A lysine on a loop of PhnA, an alkylphosphonate utilization operon protein from Streptococcaceae, marks this binding site. In the starting antibody Fv, two heavy-chain aspartates form salt bridges with it, while the light chain rests on a stretch of mostly nonpolar target residues. All structures and binding effects here are computed estimates that only experiments could confirm.

Target sequence: MTLPKCPHCGSEFTYELSDTTFGCSECGNDFTQADIDNASDKFVVLDSVGTELADGDDVIIVQDLPVKGMPKPIKKGTKAKNIRINENGKNGHFIDAKIDGFGAIGLKGSVVKKG

Starting antibody: VH: EVQLVESGGGLVQPGGSLRLSCAASGFTFYYYDMNWVRQAPGKGLEWVGEIDGKSIVITTHYAESVKGRFTISRDDSKNSLYLQMNSLKTEDTAVYYCARYDNGKRSRSHYGFSLDPWGQGTTVTVSS VL: DIVMTQTPLSLSVTPGQPASISCKSSQSFPPAAARYIINWVLQKPGQSPQRLIYELSKSASGVPDRFSGSGSGTDFTLKISRVEAEDVGVYYCMQQLYPYTFGQGTKLEIK

The predicted pose of the binder on its target:
């Protein structure tokens, strides 16, 4: 058994159309191996302007961020180096950052810019 | 069943104030970012603003047309979203919708990244 | 602000015929980014807006398979392979970088 699942709907009911193209009997979409590869593996985190972020990137905080339990906010312009992407972050906070004076902080992409 | 129900609309004079409410049910409200979107009579959709779900760092974001005049807040203990509108102008006349931004996993391999659901809307009329 | 420009703004279609709605953004989005940013909303007559297409090309629950979304760069398209009477309404593309912005809307009518 070598037929792939449909990358569009997840159905196991697929069939070959050619050496490189498949069809899905459930949703009716055709797809290629490239479509399968793209559907199965990529979690993407974007910064405030739509730039993709990855482990090891540096980011700049783009607005003052009040932090609960802290006397001062993280100031706009603060740099966080060597971030990690955590796709299990709560409520869209997919960026694990260490920020001087604040320790480890989860951030949304919307409040950072790659750089 | 996931539901959002807006209330608090009405007639108000220019320069006045009004507070809208959005009651949420059927989902874990505090996890999600919440939005206000409006639609002037006979016009398209215009985003008003968004407030973050529960986190150590909570932010709000506003369209330039309402910044400084409108304030979005939420009360997670009451599953409620609010829009405080001050210094109202005639161009603020619209139906106001609340909508949830689904930024969580919908399945092990898929995310929503969209506004869903939308409420039924509440009408605000700013007129002399 | 990112401007989303829809064409056409109005469409009159005979039932069973295809329809295509174009949405152009003022900024380019790479394919991976567009999936997280671009979606389509439908507002049927007298109703509140509803999610139609999310993640650029994925149909929301209950949306018939005759609806499909695609695109890259600045050019995005919603297609309806065979228009039915229930498809009447106003279709909006939208982008989800702050501030969120919508296209002007495309009103679909049945001829």
């Amino acid at each position: 058994m070598t037929l792939p699942k449909c990358p569009h709907c997840g159905s196991e009911f697929t069939y070959e159309l050619s050496d490189t193209t498949f069809g899905c009997s459930e949703c009716g979409n055709d797809f290629t191996q490239a479509d399968i590869d793209n559907a199965s593996d990529k979690f993407v985190v974007l910064d405030s302007v739509g730039t993709e972020l990855a482990d090891g990137d540096d980011v700049i905080i783009v607005q003052d961020l009040p932090v609960k339990g802290m006397p001062k906010p993280i100031k706009k312009g603060t740099k966080a180096k060597n971030i990690r992407i955590n796709e299990n972050g709560k409520n869209g906070h997919f960026i694990d950052a260490k920020i001087d004076g604040f320790g480890a902080i989860g951030l949304k992409g919307s409040v950072v810019k790659k750089g | 069943e996931v539901q959002l129900v807006e209330s608090g609309g009405g007639l108000v004079q220019p320069g006045g104030s009004l507070r809208l409410s959005c009651a949420a049910s059927g989902f874990t409200f505090y996890y999600y970012d919440m939005n206000w979107v409006r639609q002037a009579p006979g016009k398209g959709l215009e985003w008003v603003g968004e407030i973050d779900g529960k986190s150590i760092v909570i932010t709000t974001h506003y369209a330039e047309s309402v910044k400084g005049r409108f304030t979005i807040s939420r009360d997670d203990s009451k599953n409620s979203l609010y829009l405080q509108m001050n210094s109202l102008k005639t161009e603020d006349t619209a139906v106001y919708y609340c909508a949830r931004y689904d930024n969580g996993k919908r399945s092990r391999s898929h995310y929503g990244f969209s506004l869903d659901p939308w409420g039924q809307g509440t009408t605000v009329t700013v007129s002399s | 602000d990112i401007v989303m420009t829809q064409t056409p703004l109005s469409l009159s279609v005979t039932p069973g015929q295809p329809a295509s709605i174009s949405c152009k953004s003022s900024q380019s989005f790479p394919p991976a980014a567009a999936r997280y940013i671009i979606n389509w909303v439908l507002q049927k007559p007298g109703q509140s807006p509803q999610r139609l297409i999310y993640e650029l090309s994925k149909s929301a629950s209950g949306v018939p398979d005759r609806f499909s979304g695609s695109g890259s760069g600045t050019d995005f398209t919603l297609k309806i392979s065979r228009v039915e009477a229930e498809d009447v309404g106003v279709y909006y593309c939208m982008q989800q970088l702050y501030p969120y912005t919508f296209g002007q809307g495309t009103k679909l009518e049945i001829k």

Residues are numbered sequentially along each chain, not by an antibody convention.

## Round 1: light-chain 32

What happens when A changes to R at light-chain position 32, in CDR-L1?

Computed binding goes up, and this variant becomes the running best. The alanine lay against target V44, whereas the arginine reaches target E52 to form a salt bridge and runs alongside target K42. A positive side chain seems to suit this spot despite the neighbouring lysine's like charge.

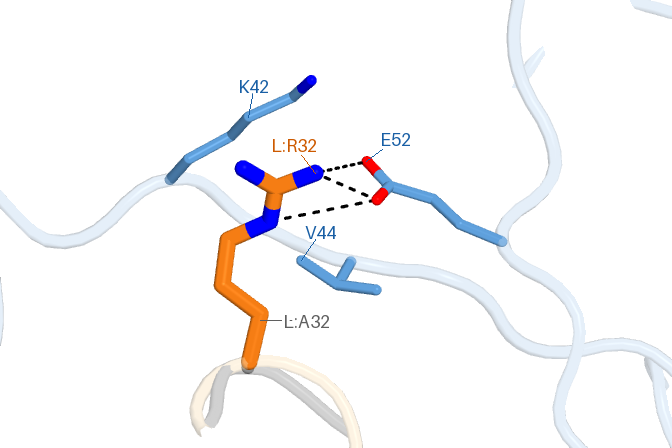
Light-chain A to R at position 32, overlaid in the new pose, with the old side chain gray, the new one orange, and target K42, V44 and E52 blue. Here and below, any dashes link polar atoms that lie close in one sampled model; the text goes by what most predictions agree on, which may be fewer bonds.

## Round 2: light-chain 27 and 32

How does the light chain respond to Q to W at position 27 together with R to K at position 32?

Predicted binding is much weaker, so neither replacement is kept. Light-chain Q27 had hydrogen-bonded to the backbone of target V49, and R32 had paired with target E52. The variant cannot be placed reliably on the target, so its contacts are unknown, and this round cannot apportion the blame.

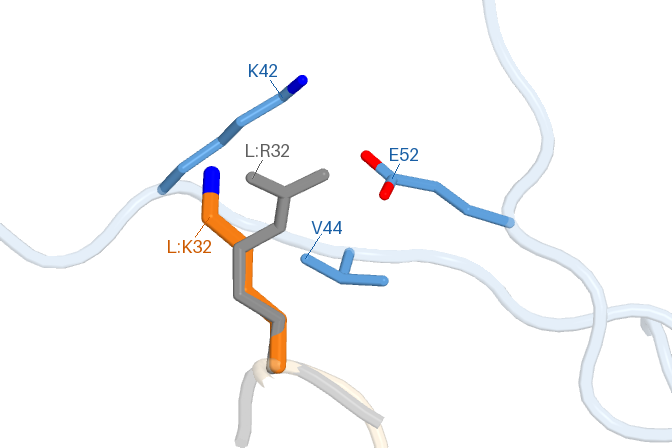
Light-chain R to K at position 32, superimposed on the earlier pose beside target K42, V44 and E52.

## Round 3: heavy-chain 33 and light-chain 32

What comes of pairing D to E at heavy-chain position 33, in CDR-H1, with R to Y at light-chain position 32?

The modelled interaction gets weaker, and the running best stands. The glutamate preserves the salt bridge to the site's lysine, target K108, while the tyrosine touches target K42 but cannot form one with E52. The pose shifts, and light-chain Q27 and Y36 lose hydrogen bonds to the target backbone. Either the longer acid or the aromatic ring could be responsible.

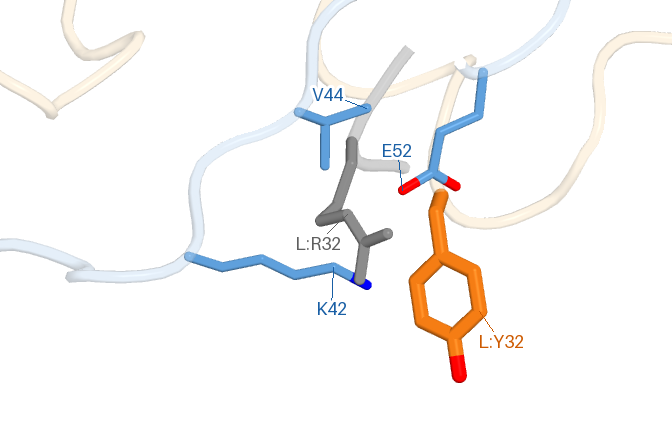
Light-chain R to Y at position 32, with target K42, V44 and E52.

## Round 4: heavy-chain 59

What does T to W at heavy-chain position 59, in CDR-H2, do?

It is predicted to be damaging and is dropped. The threonine only grazed target Q63, L65 and V111. Tryptophan packs against target L65, H93 and V111 and hydrogen-bonds to the P66 backbone. However, heavy-chain I56 loses its backbone hydrogen bond with target K68, and heavy-chain V57 trades target L65 for V67. The large ring probably gains its contacts at its neighbours' expense.

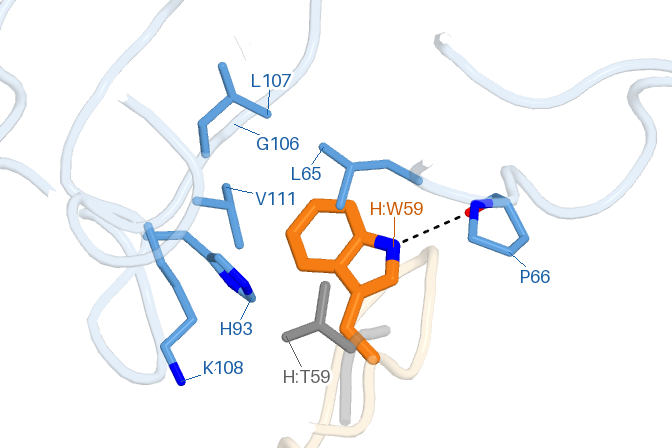
Heavy-chain T to W at position 59, among target L65, P66, H93 and V111.

## Round 5: heavy-chain 103 and light-chain 98

How do N to Y at heavy-chain position 103 and Y to H at light-chain position 98 fare together?

Predicted binding is stronger, and both are carried forward. In CDR-H3, the asparagine skimmed target N91, G92 and F94; tyrosine settles against all three, and also packs with and hydrogen-bonds to K108. In CDR-L3, the histidine makes less contact with target S110 than its predecessor did. The added packing is a tempting explanation, but neither replacement is tested alone here.

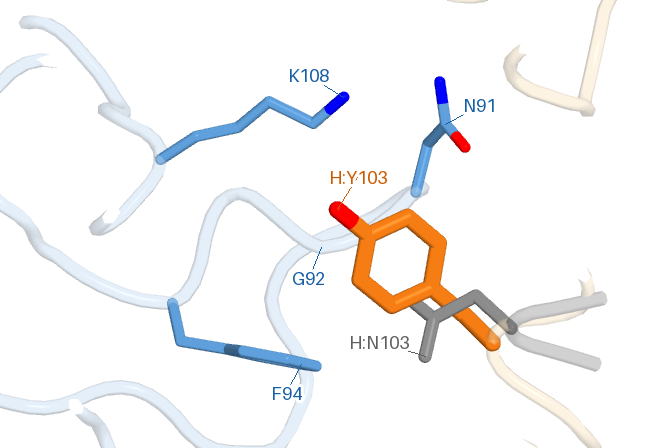
Heavy-chain N to Y at position 103, with target N91, G92, F94 and K108.

## Round 6: heavy-chain 106

What follows from R to K at heavy-chain position 106, in CDR-H3?

Computed binding is about the same, so the arginine stays. It only brushed target E87 and N88, and the lysine finds no lasting partner. Exchanging positive side chains at the fringe of the interface apparently matters little.

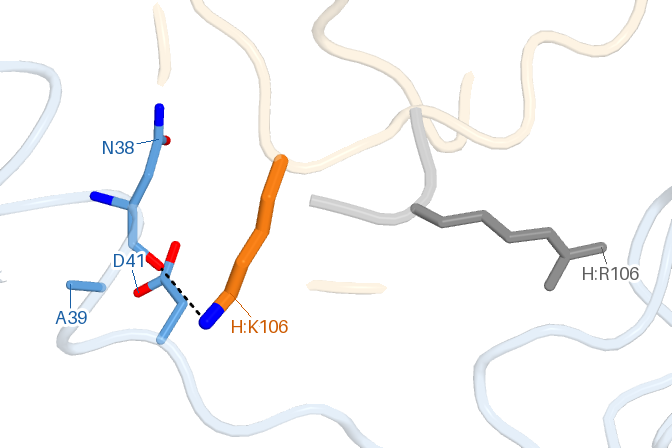
Heavy-chain R to K at position 106, overlaid in the new pose with target N38, A39 and D41.

## Round 7: heavy-chain 103

What is the effect of Y to L at heavy-chain position 103?

The replacement is predicted to be tolerated, though the running best keeps tyrosine. Leucine gives up the contacts with target F94 and K108 and scarcely reaches N91 and G92. As the pose shifts, heavy-chain I58 meets target P66. Either this compensates, or the tyrosine's contacts are worth less than they appear.

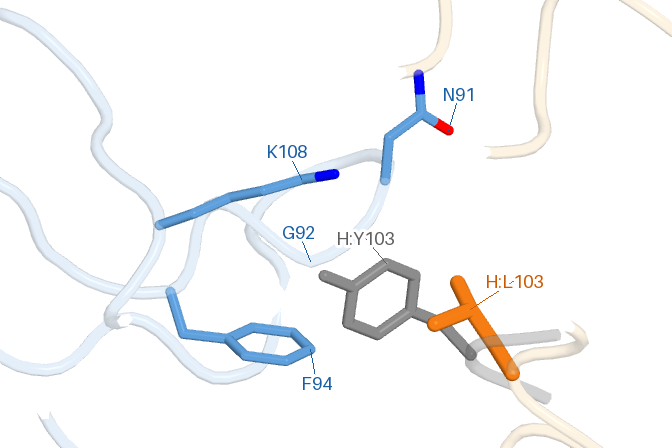
Heavy-chain Y to L at position 103, near target N91, G92, F94 and K108.

## Round 8: heavy-chain 52

How does the design respond to D to A at heavy-chain position 52, in CDR-H2?

The modelled interaction gets much stronger, giving a new running best. Alanine still touches target K108 but surrenders the aspartate's salt bridge. The antibody repositions, bringing heavy-chain Y30, V57 and I58 against target N91, I105 and P66 respectively, although a few contacts go, including the hydrogen bond from heavy-chain S55 to target H93.

Burying a carboxylate means stripping away its water. Since heavy-chain D33 already pairs with the lysine, a second acid may cost more than it returns, and a smaller side chain may let the loop settle better.

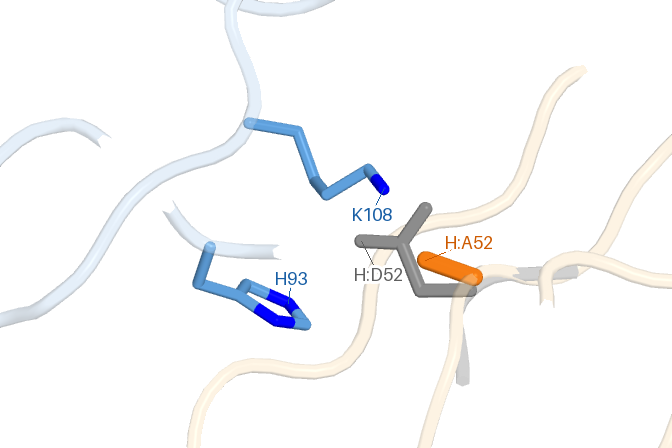
Heavy-chain D to A at position 52, overlaid in the new pose with target H93 and K108.

## Round 9: heavy-chain 52

And what about A to E at heavy-chain position 52?

Computed binding goes down sharply, and alanine is retained. Glutamate also lies against target K108, but brings a charge without forming a salt bridge. The pose moves again, undoing the contacts of heavy-chain Y30 with target N91 and heavy-chain V57 with target I105. This supports a preference for a small, neutral residue, though size and charge are not separated.

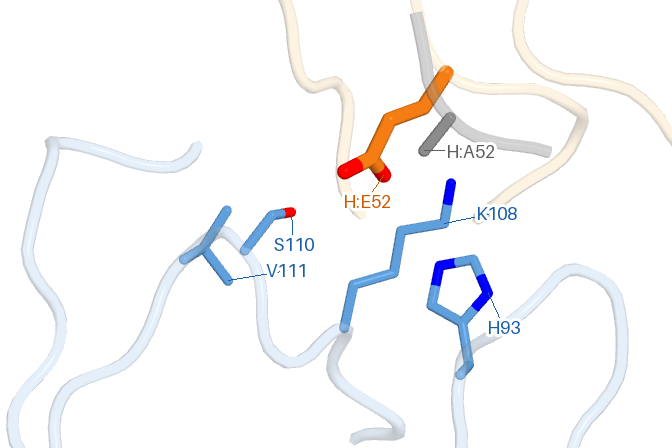
Heavy-chain A to E at position 52, with target H93, K108, S110 and V111.

## Round 10: light-chain 32

What does R to K at light-chain position 32 do by itself?

Predicted binding is essentially unchanged, and arginine remains. The lysine has no stable target contact, losing both the salt bridge to target E52 and the close approach to positive K42, effects that may cancel. This points to the tryptophan as the likelier problem in round 2, although the surrounding design has since changed.

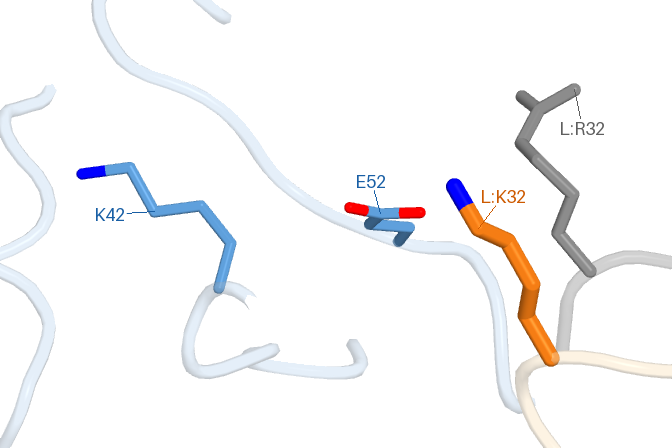
Light-chain R to K at position 32, with target K42 and E52.

## Round 11: heavy-chain 56 and light-chain 37

What results from I to R at heavy-chain position 56 combined with I to S at light-chain position 37?

The modelled interaction holds about level, and neither is adopted. In CDR-H2, the arginine keeps the backbone hydrogen bond with target K68, adds packing against V67, and hydrogen-bonds to the backbones of F102 and A104. In CDR-L1, both position 37 and A33 lose hold of target L46. A gain on one chain may offset a loss on the other, or both may be minor.

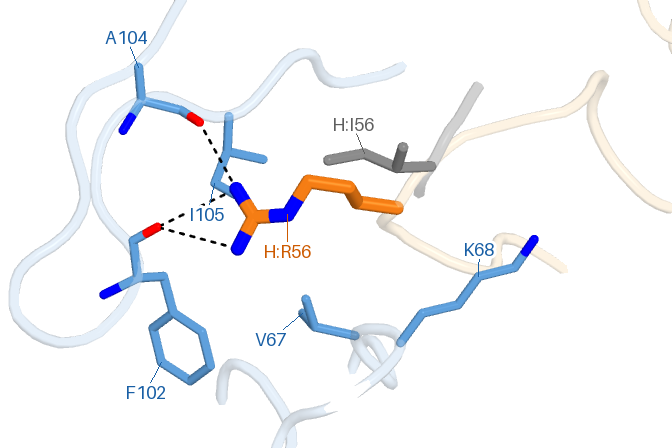
Heavy-chain I to R at position 56, with target V67, K68, F102 and A104.

## Round 12: heavy-chain 103 and 110

How does the heavy chain take Y to P at position 103 plus H to N at position 110, both in CDR-H3?

The pair is predicted to be tolerated, without displacing the running best. In a shifted pose, proline keeps the contact with target G92 but loses F94 and K108. The histidine had packed along target K42, F43 and V44 and hydrogen-bonded to the backbone there, whereas asparagine makes no persistent contact. The contacts do not explain why these losses cost so little.

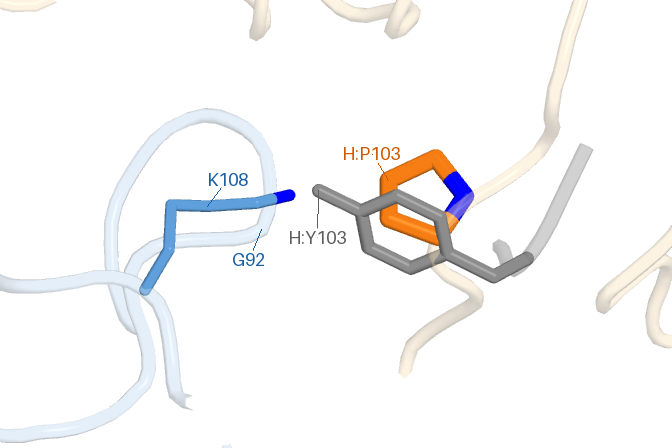
Heavy-chain Y to P at position 103, overlaid in the new pose with target G92 and K108.

## Round 13: heavy-chain 105

What happens with K to E at heavy-chain position 105, in CDR-H3?

Computed binding hardly moves, so the lysine is kept. It made only glancing contact with target C9 and E87, and the glutamate engages nothing consistently. Although the pose shifts, the position seems too peripheral for a charge reversal to matter.

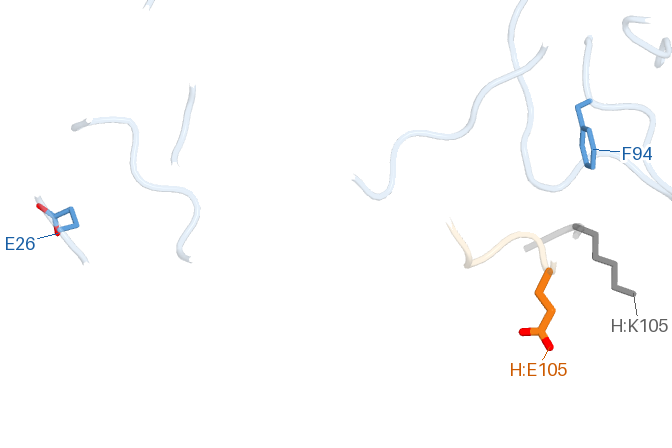
Heavy-chain K to E at position 105, with target E26 and F94.

## Round 14: light-chain 97

How does L to F at light-chain position 97, in CDR-L3, fare?

Predicted binding is far weaker, and leucine stays. Phenylalanine keeps the leucine's contacts with target V49 and G50 and adds S48, but the antibody shifts. Heavy-chain Y30 and K54 lose target N91, and heavy-chain T59 loses target K108, while heavy-chain Y31 gains contacts. The bulkier ring may lever the heavy chain into a poorer fit.

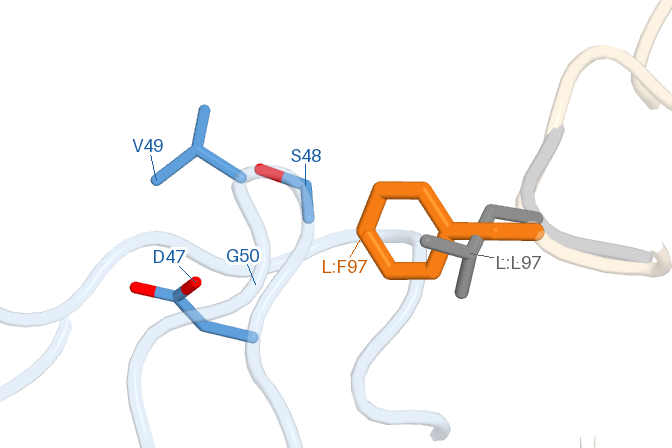
Light-chain L to F at position 97, overlaid in the new pose with target D47, S48, V49 and G50.

## What the predictions favor

The best design overall comes from round 8, with much stronger predicted binding than the start. Its heavy chain carries D to A at position 52 and N to Y at position 103, and its light chain carries A to R at position 32 and Y to H at position 98.

Final antibody: VH: EVQLVESGGGLVQPGGSLRLSCAASGFTFYYYDMNWVRQAPGKGLEWVGEIAGKSIVITTHYAESVKGRFTISRDDSKNSLYLQMNSLKTEDTAVYYCARYDYGKRSRSHYGFSLDPWGQGTTVTVSS VL: DIVMTQTPLSLSVTPGQPASISCKSSQSFPPRAARYIINWVLQKPGQSPQRLIYELSKSASGVPDRFSGSGSGTDFTLKISRVEAEDVGVYYCMQQLHPYTFGQGTKLEIK

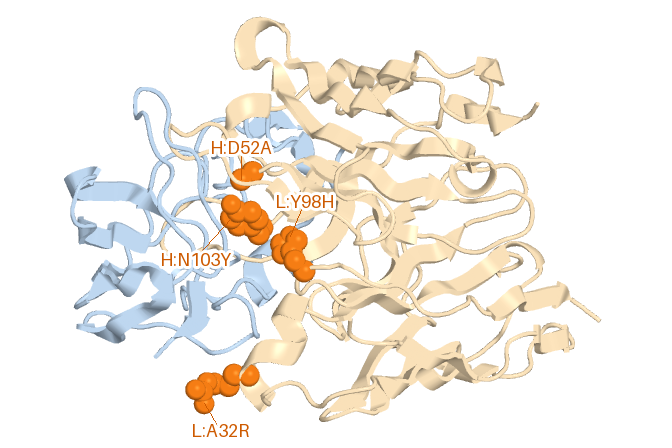
The whole final complex, with the target pale blue, the antibody pale orange, and side chains that differ from the start as orange spheres.

Around target K108, the predictions favor one acidic partner, heavy-chain D33, and a small, neutral residue at heavy-chain position 52. Nearby, aliphatic heavy-chain V57 and I58 cover target L65, P66 and I105. On the light chain, they favor leucine at position 97 against target V49 and G50, and arginine or lysine at position 32. Heavy-chain positions 103, 105 and 106 appear more forgiving.

The models argue against an acid at heavy-chain position 52, and against large aromatic rings at heavy-chain position 59, light-chain position 97 and probably light-chain position 27. Extra local contacts from a bulky side chain are not expected to help if they unseat the rest of the interface.